Designing a minibinder for an (S)-ureidoglycine aminohydrolase cupin domain-containing protein from Alphaproteobacteria

Target sequence: MFAITQGFCPSPLEDWGSVAALGSEILDGDCLASGLMVHGTPDAPVSCGFFACTRGSFRMVYPFNEHATVVEGEVTLTNEATGETRTYGVGDSWFIAKGTPILWRIDVGRFAKNYMAAV

Starting binder sequence: SLEEKKIEKFLEAMEELIEKLEDKNEKLKKIAKAAYKEIEKKRSLKSVEIPLAYFRINYRVMNPDGEFDDEIDELKEILDSN

Predicted structure:
Amino acid sequence: MFAITQGFCPSPLEDWGSVAALGSEILDGDCLASGLMVHGTPDAPVSCGFFACTRGSFRMVYPFNEHATVVEGEVTLTNEATGETRTYGVGDSWFIAKGTPILWRIDVGRFAKNYMAAV
Amino acid sequence: SLEEKKIEKFLEAMEELIEKLEDKNEKLKKIAKAAYKEIEKKRSLKSVEIPLAYFRINYRVMNPDGEFDDEIDELKEILDSN
Repeated sequence: MFAITQGFCPSPLEDWGSVAALGSEILDGDCLASGLMVHGTPDAPVSCGFFACTRGSFRMVYPFNEHATVVEGEVTLTNEATGETRTYGVGDSWFIAKGTPILWRIDVGRFAKNYMAAV
Repeated sequence: SLEEKKIEKFLEAMEELIEKLEDKNEKLKKIAKAAYKEIEKKRSLKSVEIPLAYFRINYRVMNPDGEFDDEIDELKEILDSN
């Protein structure tokens, strides 16, 4: 059992490099990722962890089904298949299905989330 | 060191994969090149685990027929070897 209380983000986070190395297409900014796995690795059937990213924008196709909650900062996500756009702040959550093309936009400071992923 | 030898072997295998992707999958090639640069810069087995995991799940989404399965498995085997 790993407790995630309101607003919790572990420190330090591990340097995960550019989101480009993680499968994203960067459109603007540095988009430098950091994170910490609580359970499994990203390619496991089920995994859970934390992800943070610096300012910028990037595209990805979700390689897994994800439930996530924002724990730091703010992000605007656009579903590029439907055009739906929404801004998420601390305490907000989403579910995104595997295969969904998402545009990420992080306008100010660092963004961070906790998440559970199912491949 | 043993870690440095594994990293060099891993980078060699990635370079071969990038060549095979050259005319076949531009998105996977871009991801592999970006991962190669990150691993080359950091030179740590820990730095390879996350990029490889993401590469593998992106590969599964983009190539469901498994054209490069052997190459992907080789990368994993290098990291798991002792």

All structures and binding outcomes here are computed predictions, and none has been tested by experiment.

What does A34G do, given that A34, on the binder's second helix, rests against the target's A20 and A21? It is predicted to impair binding. Glycine only grazes A21, and although the third helix picks up contacts, binder E38 loses its hydrogen bond to target S18 and binder K46 its salt bridge to target E14. The alanine methyl probably fills a small space while steadying the helix. The starting design remains the parent, the design against which new mutations are compared.

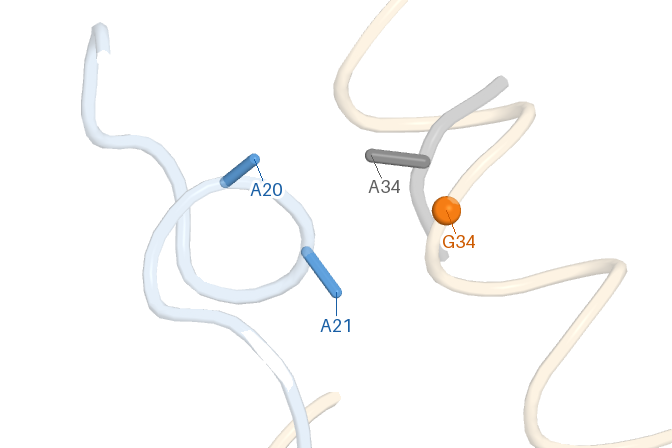
A34G beside target A20 and A21, with the old side chain in gray, the new one in orange and target residues in blue. Dashes in these pictures mark polar contacts in a single prediction; a bond that most other predictions lack is treated as absent in the text.

How do K46H and V61W fare together, when binder K46 forms a salt bridge with target E14 and binder V61 touches target P63? The variant is expected to reduce affinity and is set aside. H46 finds no lasting partner, W61 lies against the target's K98 and G99 instead of P63, and binder I57 leaves target F64. A shorter, mostly neutral histidine is a poor substitute in a salt bridge, but either mutation could be responsible.

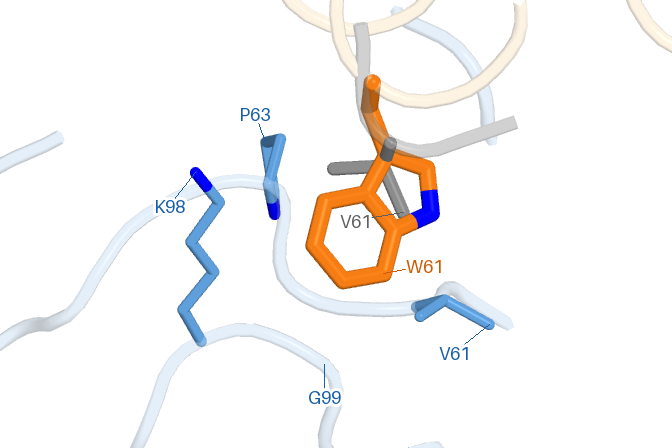
Binder mutation V61W with the target's own V61, P63, K98 and G99.

What if A34F puts an aromatic ring where the binder's alanine meets target A20 and A21? Binding is predicted to be impaired, so alanine stays. The ring reaches target G17 and A21 but not A20, and the E38 hydrogen bond and K46 salt bridge disappear, as they do with glycine. This spot seems to fit a methyl group closely.

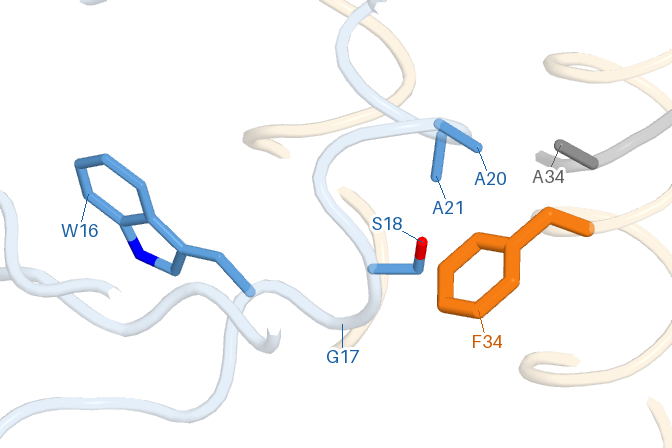
A34F with target W16, G17, S18, A20 and A21.

Y54, on the binder's third helix, lies against target L22, P42 and F64, so what follows from Y54P? The mutation is expected to reduce affinity sharply and is dropped. No reliable binding pose emerges. Proline removes a large ring from a hydrophobic patch and cannot donate the backbone hydrogen bond that a helix needs, so both packing and fold may suffer.

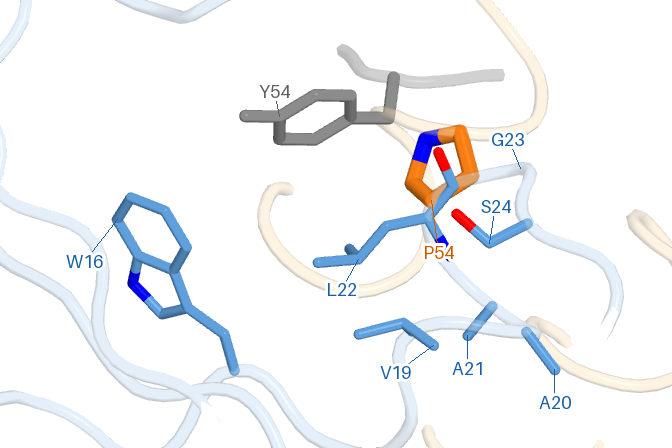
Y54P, laid onto the parent's pose, with target W16 and V19 through S24.

What about E49R with R56G, where binder E49 only brushes target T41 and binder R56 forms a salt bridge with target D43? The pair is predicted to impair binding, leaving the parent unchanged. Neither new residue holds on to the target, and while binder I50 gains target M37, the K46 salt bridge goes. Trading a charge pair for a helix-loosening glycine is a plausible cause, though this variant cannot separate the mutations.

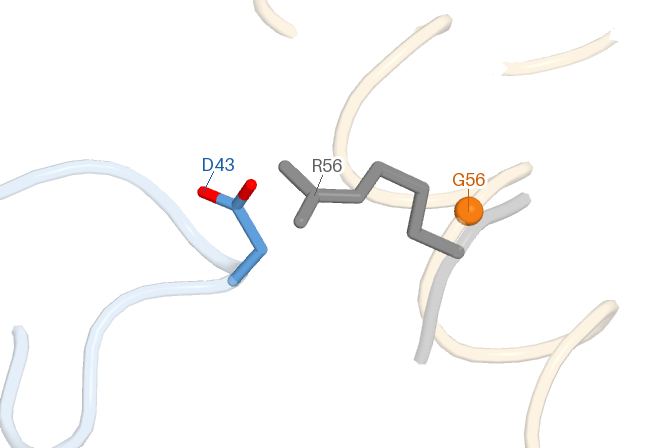
R56G beside target D43.

K42, on the binder's second helix, makes a salt bridge with target D15. What comes of K42M? It is predicted to improve binding, and the variant becomes the parent. Methionine lies against D15 without a charge pair, and binder E38 gains contact with target A21. Exposed salt bridges often contribute little because water competes for both partners, and a similarly long, unbranched side chain may fit this surface better.

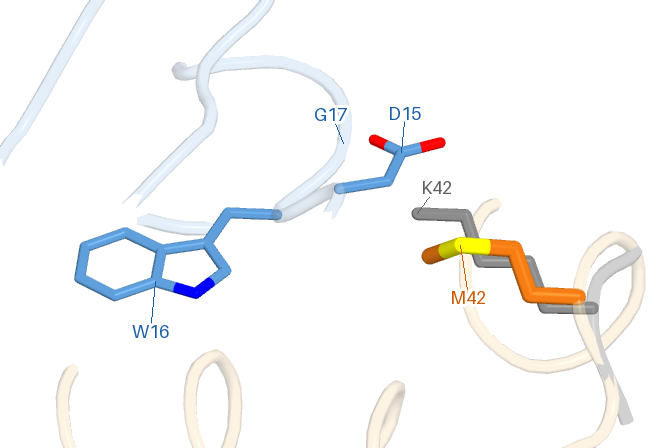
K42M with target D15, W16 and G17.

How does this parent respond to P51L and Y54F, when binder P51 skims target A21 and L22 and binder Y54 sits on L22, P42 and F64? The variant is expected to enhance affinity, and both mutations are carried forward. L51 settles against A21, while F54 keeps L22 and P42 and exchanges F64 for target W16. Replacing proline may regularize the helix, and a ring without a hydroxyl may suit the greasy patch, but the credit cannot be divided.

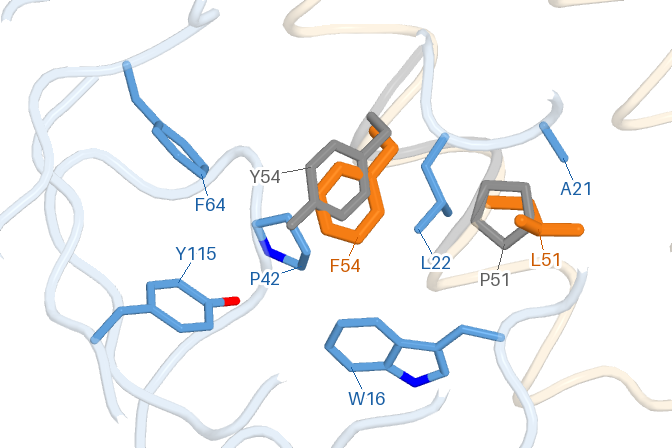
P51L and Y54F with target W16, A21, L22, P42, F64 and Y115.

Binder A53 rests on target P42 and D43, and binder R56 pairs with that same aspartate, so where do A53L and R56Y lead? They are predicted to impair binding severely and are discarded. L53 adds target M37 and T41 to its contacts, but Y56 hardly reaches D43 and binder F54 comes off P42. Leucine may wedge the helix away just as the salt bridge is removed. More contacts at one position need not mean a better interface.

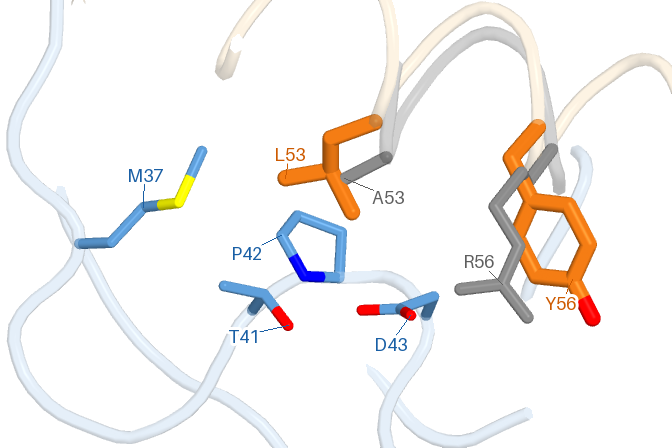
A53L and R56Y with target M37, T41, P42 and D43.

What is the effect of L52Y, at a third-helix position of the binder with no regular target contact? Expected affinity is essentially unchanged, and the parent keeps leucine. Tyrosine merely brushes target D43, which suggests that this position lies at the margin of the interface.

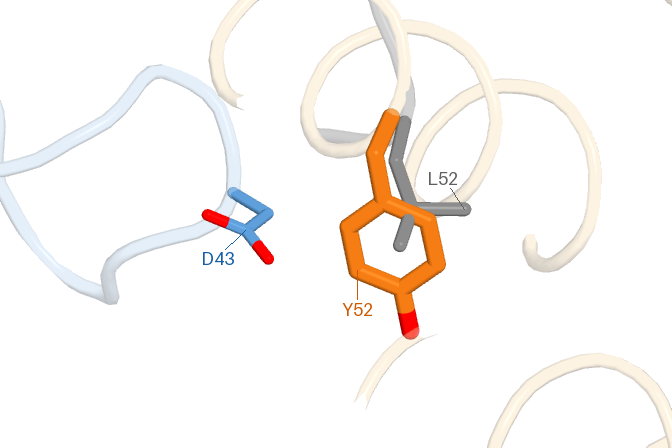
L52Y near target D43.

And A53V alone, where the binder's alanine touches target P42 and D43? This mutation is expected to reduce affinity and is not kept. Valine meets target T41 instead of those residues, while binder F54 gains target M37. The branched side chain is probably too bulky for a close approach to this loop, and valine is also less comfortable in a helix.

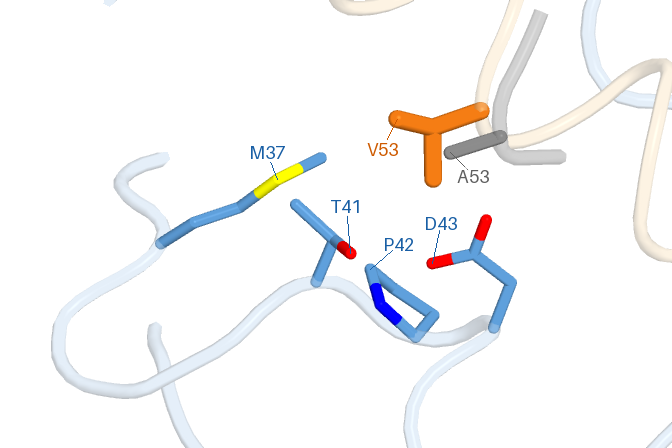
A53V with target M37, T41, P42 and D43.

What does E49R do by itself, now that binder E49 has no stable contact with the target? It is predicted to improve binding and joins the parent. The contacts do not explain this, since arginine finds no steady partner either and binder L51 loses target A21. Swapping a negative charge for a positive one might suit a target surface bearing E14, D15 and D43. The result also points to R56G as the likelier culprit in the earlier pair, although the parent was different then.

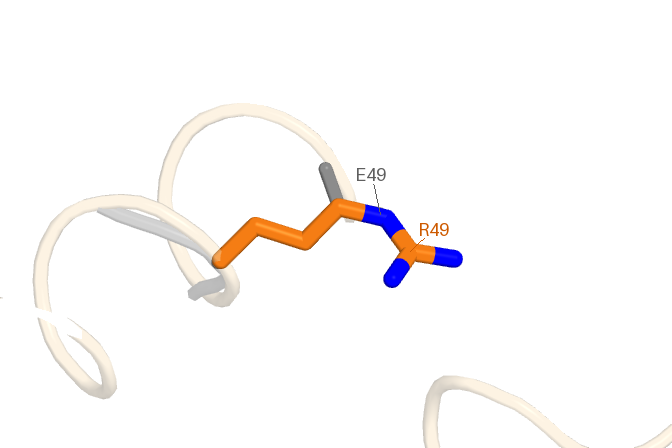
E49R, with no target residue close enough to be drawn.

Binder E38 touches target G17, S18 and A21 and hydrogen-bonds to the S18 backbone, while binder R60 just reaches target D43 and V119. What happens with E38K and R60F? The variant is expected to reduce affinity greatly and is rejected. K38 keeps G17 and forms a salt bridge with target D15, but the backbone hydrogen bond is gone and F60 has no steady partner. The binder shifts, and its I50 leaves target P42. Lysine cannot accept a hydrogen bond as glutamate does, which may unseat the helix, though R60F could also contribute.

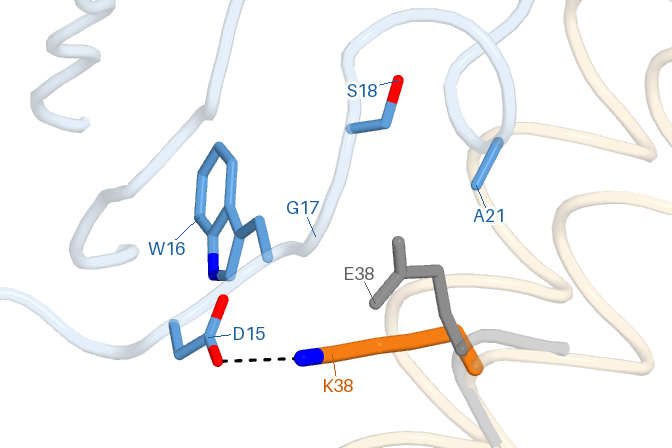
E38K with target D15, W16, G17, S18 and A21.

How do I31L and A34L play out, with binder I31 against target G23 and binder A34 against A20 and A21? Together they are predicted to impair binding, so neither is retained. Both leucines keep the old partners, and L31 adds A21. Elsewhere, binder L51 and R60 gain contacts, but K46 no longer packs against target E14, nor I50 against target P42. Crowding at position 34 would agree with the phenylalanine result, though the effect of I31L alone is unknown.

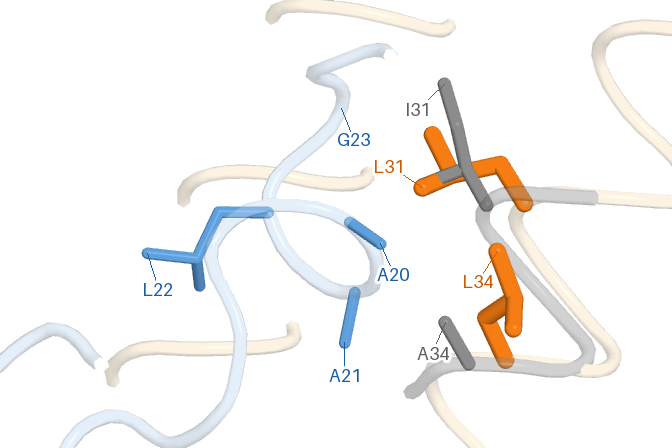
I31L and A34L with target A20, A21, L22 and G23.

Binder I57 spans target P42, D43, P63 and F64, so what does I57A bring? Predicted binding stays about the same, and isoleucine remains in the parent. Alanine keeps D43 and P63, and binder A53 loses D43. Meanwhile binder R60 hydrogen-bonds to the D43 backbone and binder L51 regains target A21, which may offset the lost packing.

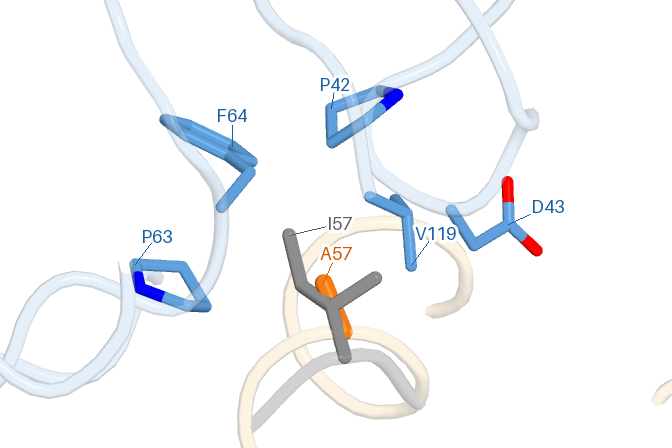
I57A with target P42, D43, P63, F64 and V119.

What becomes of the interface with A53G, which removes the binder methyl lying on target P42 and D43? Expected affinity hardly moves, and the parent is unchanged. Glycine only faintly touches those residues. Taken with the valine and leucine variants, this suggests that staying small matters more here than the methyl's own packing.

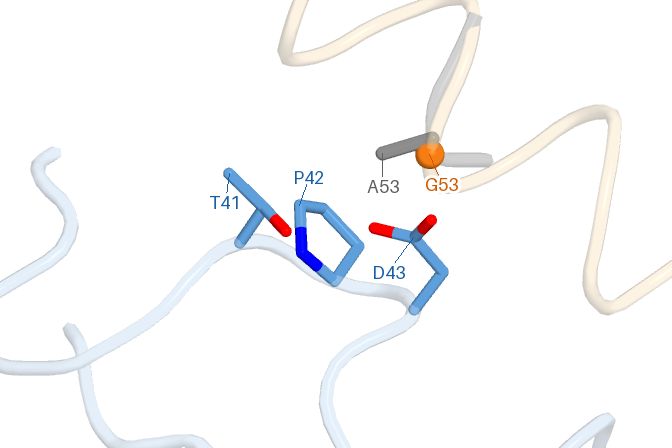
A53G with target T41, P42 and D43.

Binder M42 lies against target D15, so how does M42L compare? It is predicted to impair binding heavily, and methionine stays. Leucine makes no lasting target contact, and binder I50 loses target P42. Hydrophobicity alone therefore seems insufficient. Lysine and methionine both reach D15 with long, flexible chains, whereas the shorter, branched leucine apparently cannot.

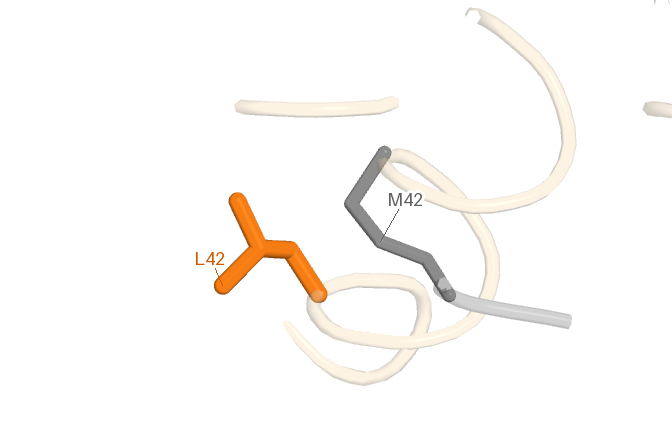
M42L, with the parent laid onto the new pose and no target residue close enough to be drawn.

The best design overall carries K42M, E49R, P51L and Y54F. It is predicted to bind far better than the starting design, and its interface is modelled with confidence.

Its sequence is: SLEEKKIEKFLEAMEELIEKLEDKNEKLKKIAKAAYKEIEKMRSLKSVRILLAFFRINYRVMNPDGEFDDEIDELKEILDSN

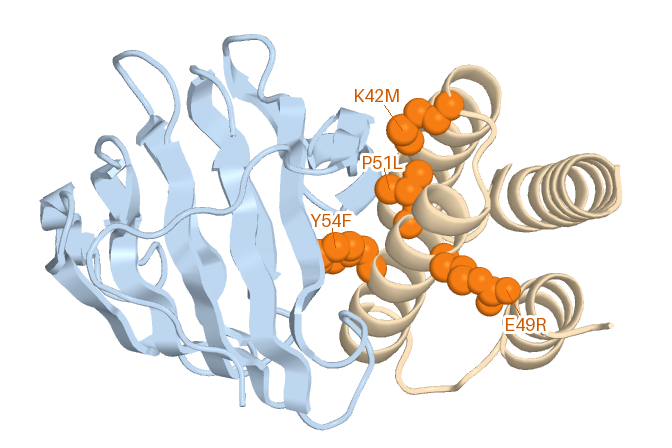
The whole final complex, with the target in pale blue, the binder in pale orange and side chains that differ from the start as orange spheres.

So what does this target want from a binder? On the second helix, the predictions favor alanine at 34 against target A20 and A21, glutamate at 38 to accept a hydrogen bond from the target's S18 backbone, and methionine at 42 along target D15. On the third helix, they favor phenylalanine at 54, introduced together with leucine at 51, beside binder I50 on the target's hydrophobic W16, L22 and P42. They also favor a small residue at 53 and arginine at 49, despite its lack of direct contact.

The binder's K46 and R56 salt bridges to target E14 and D43 look worth keeping, although these residues, like E38, were changed only alongside other mutations. Binder I31, N58 and V61 complete the interface at target G23, L22 and P63, while positions 52 and 57 show some tolerance. The predictions argue against glycine or bulk at 34, branched side chains at 42 and 53, and proline at 54.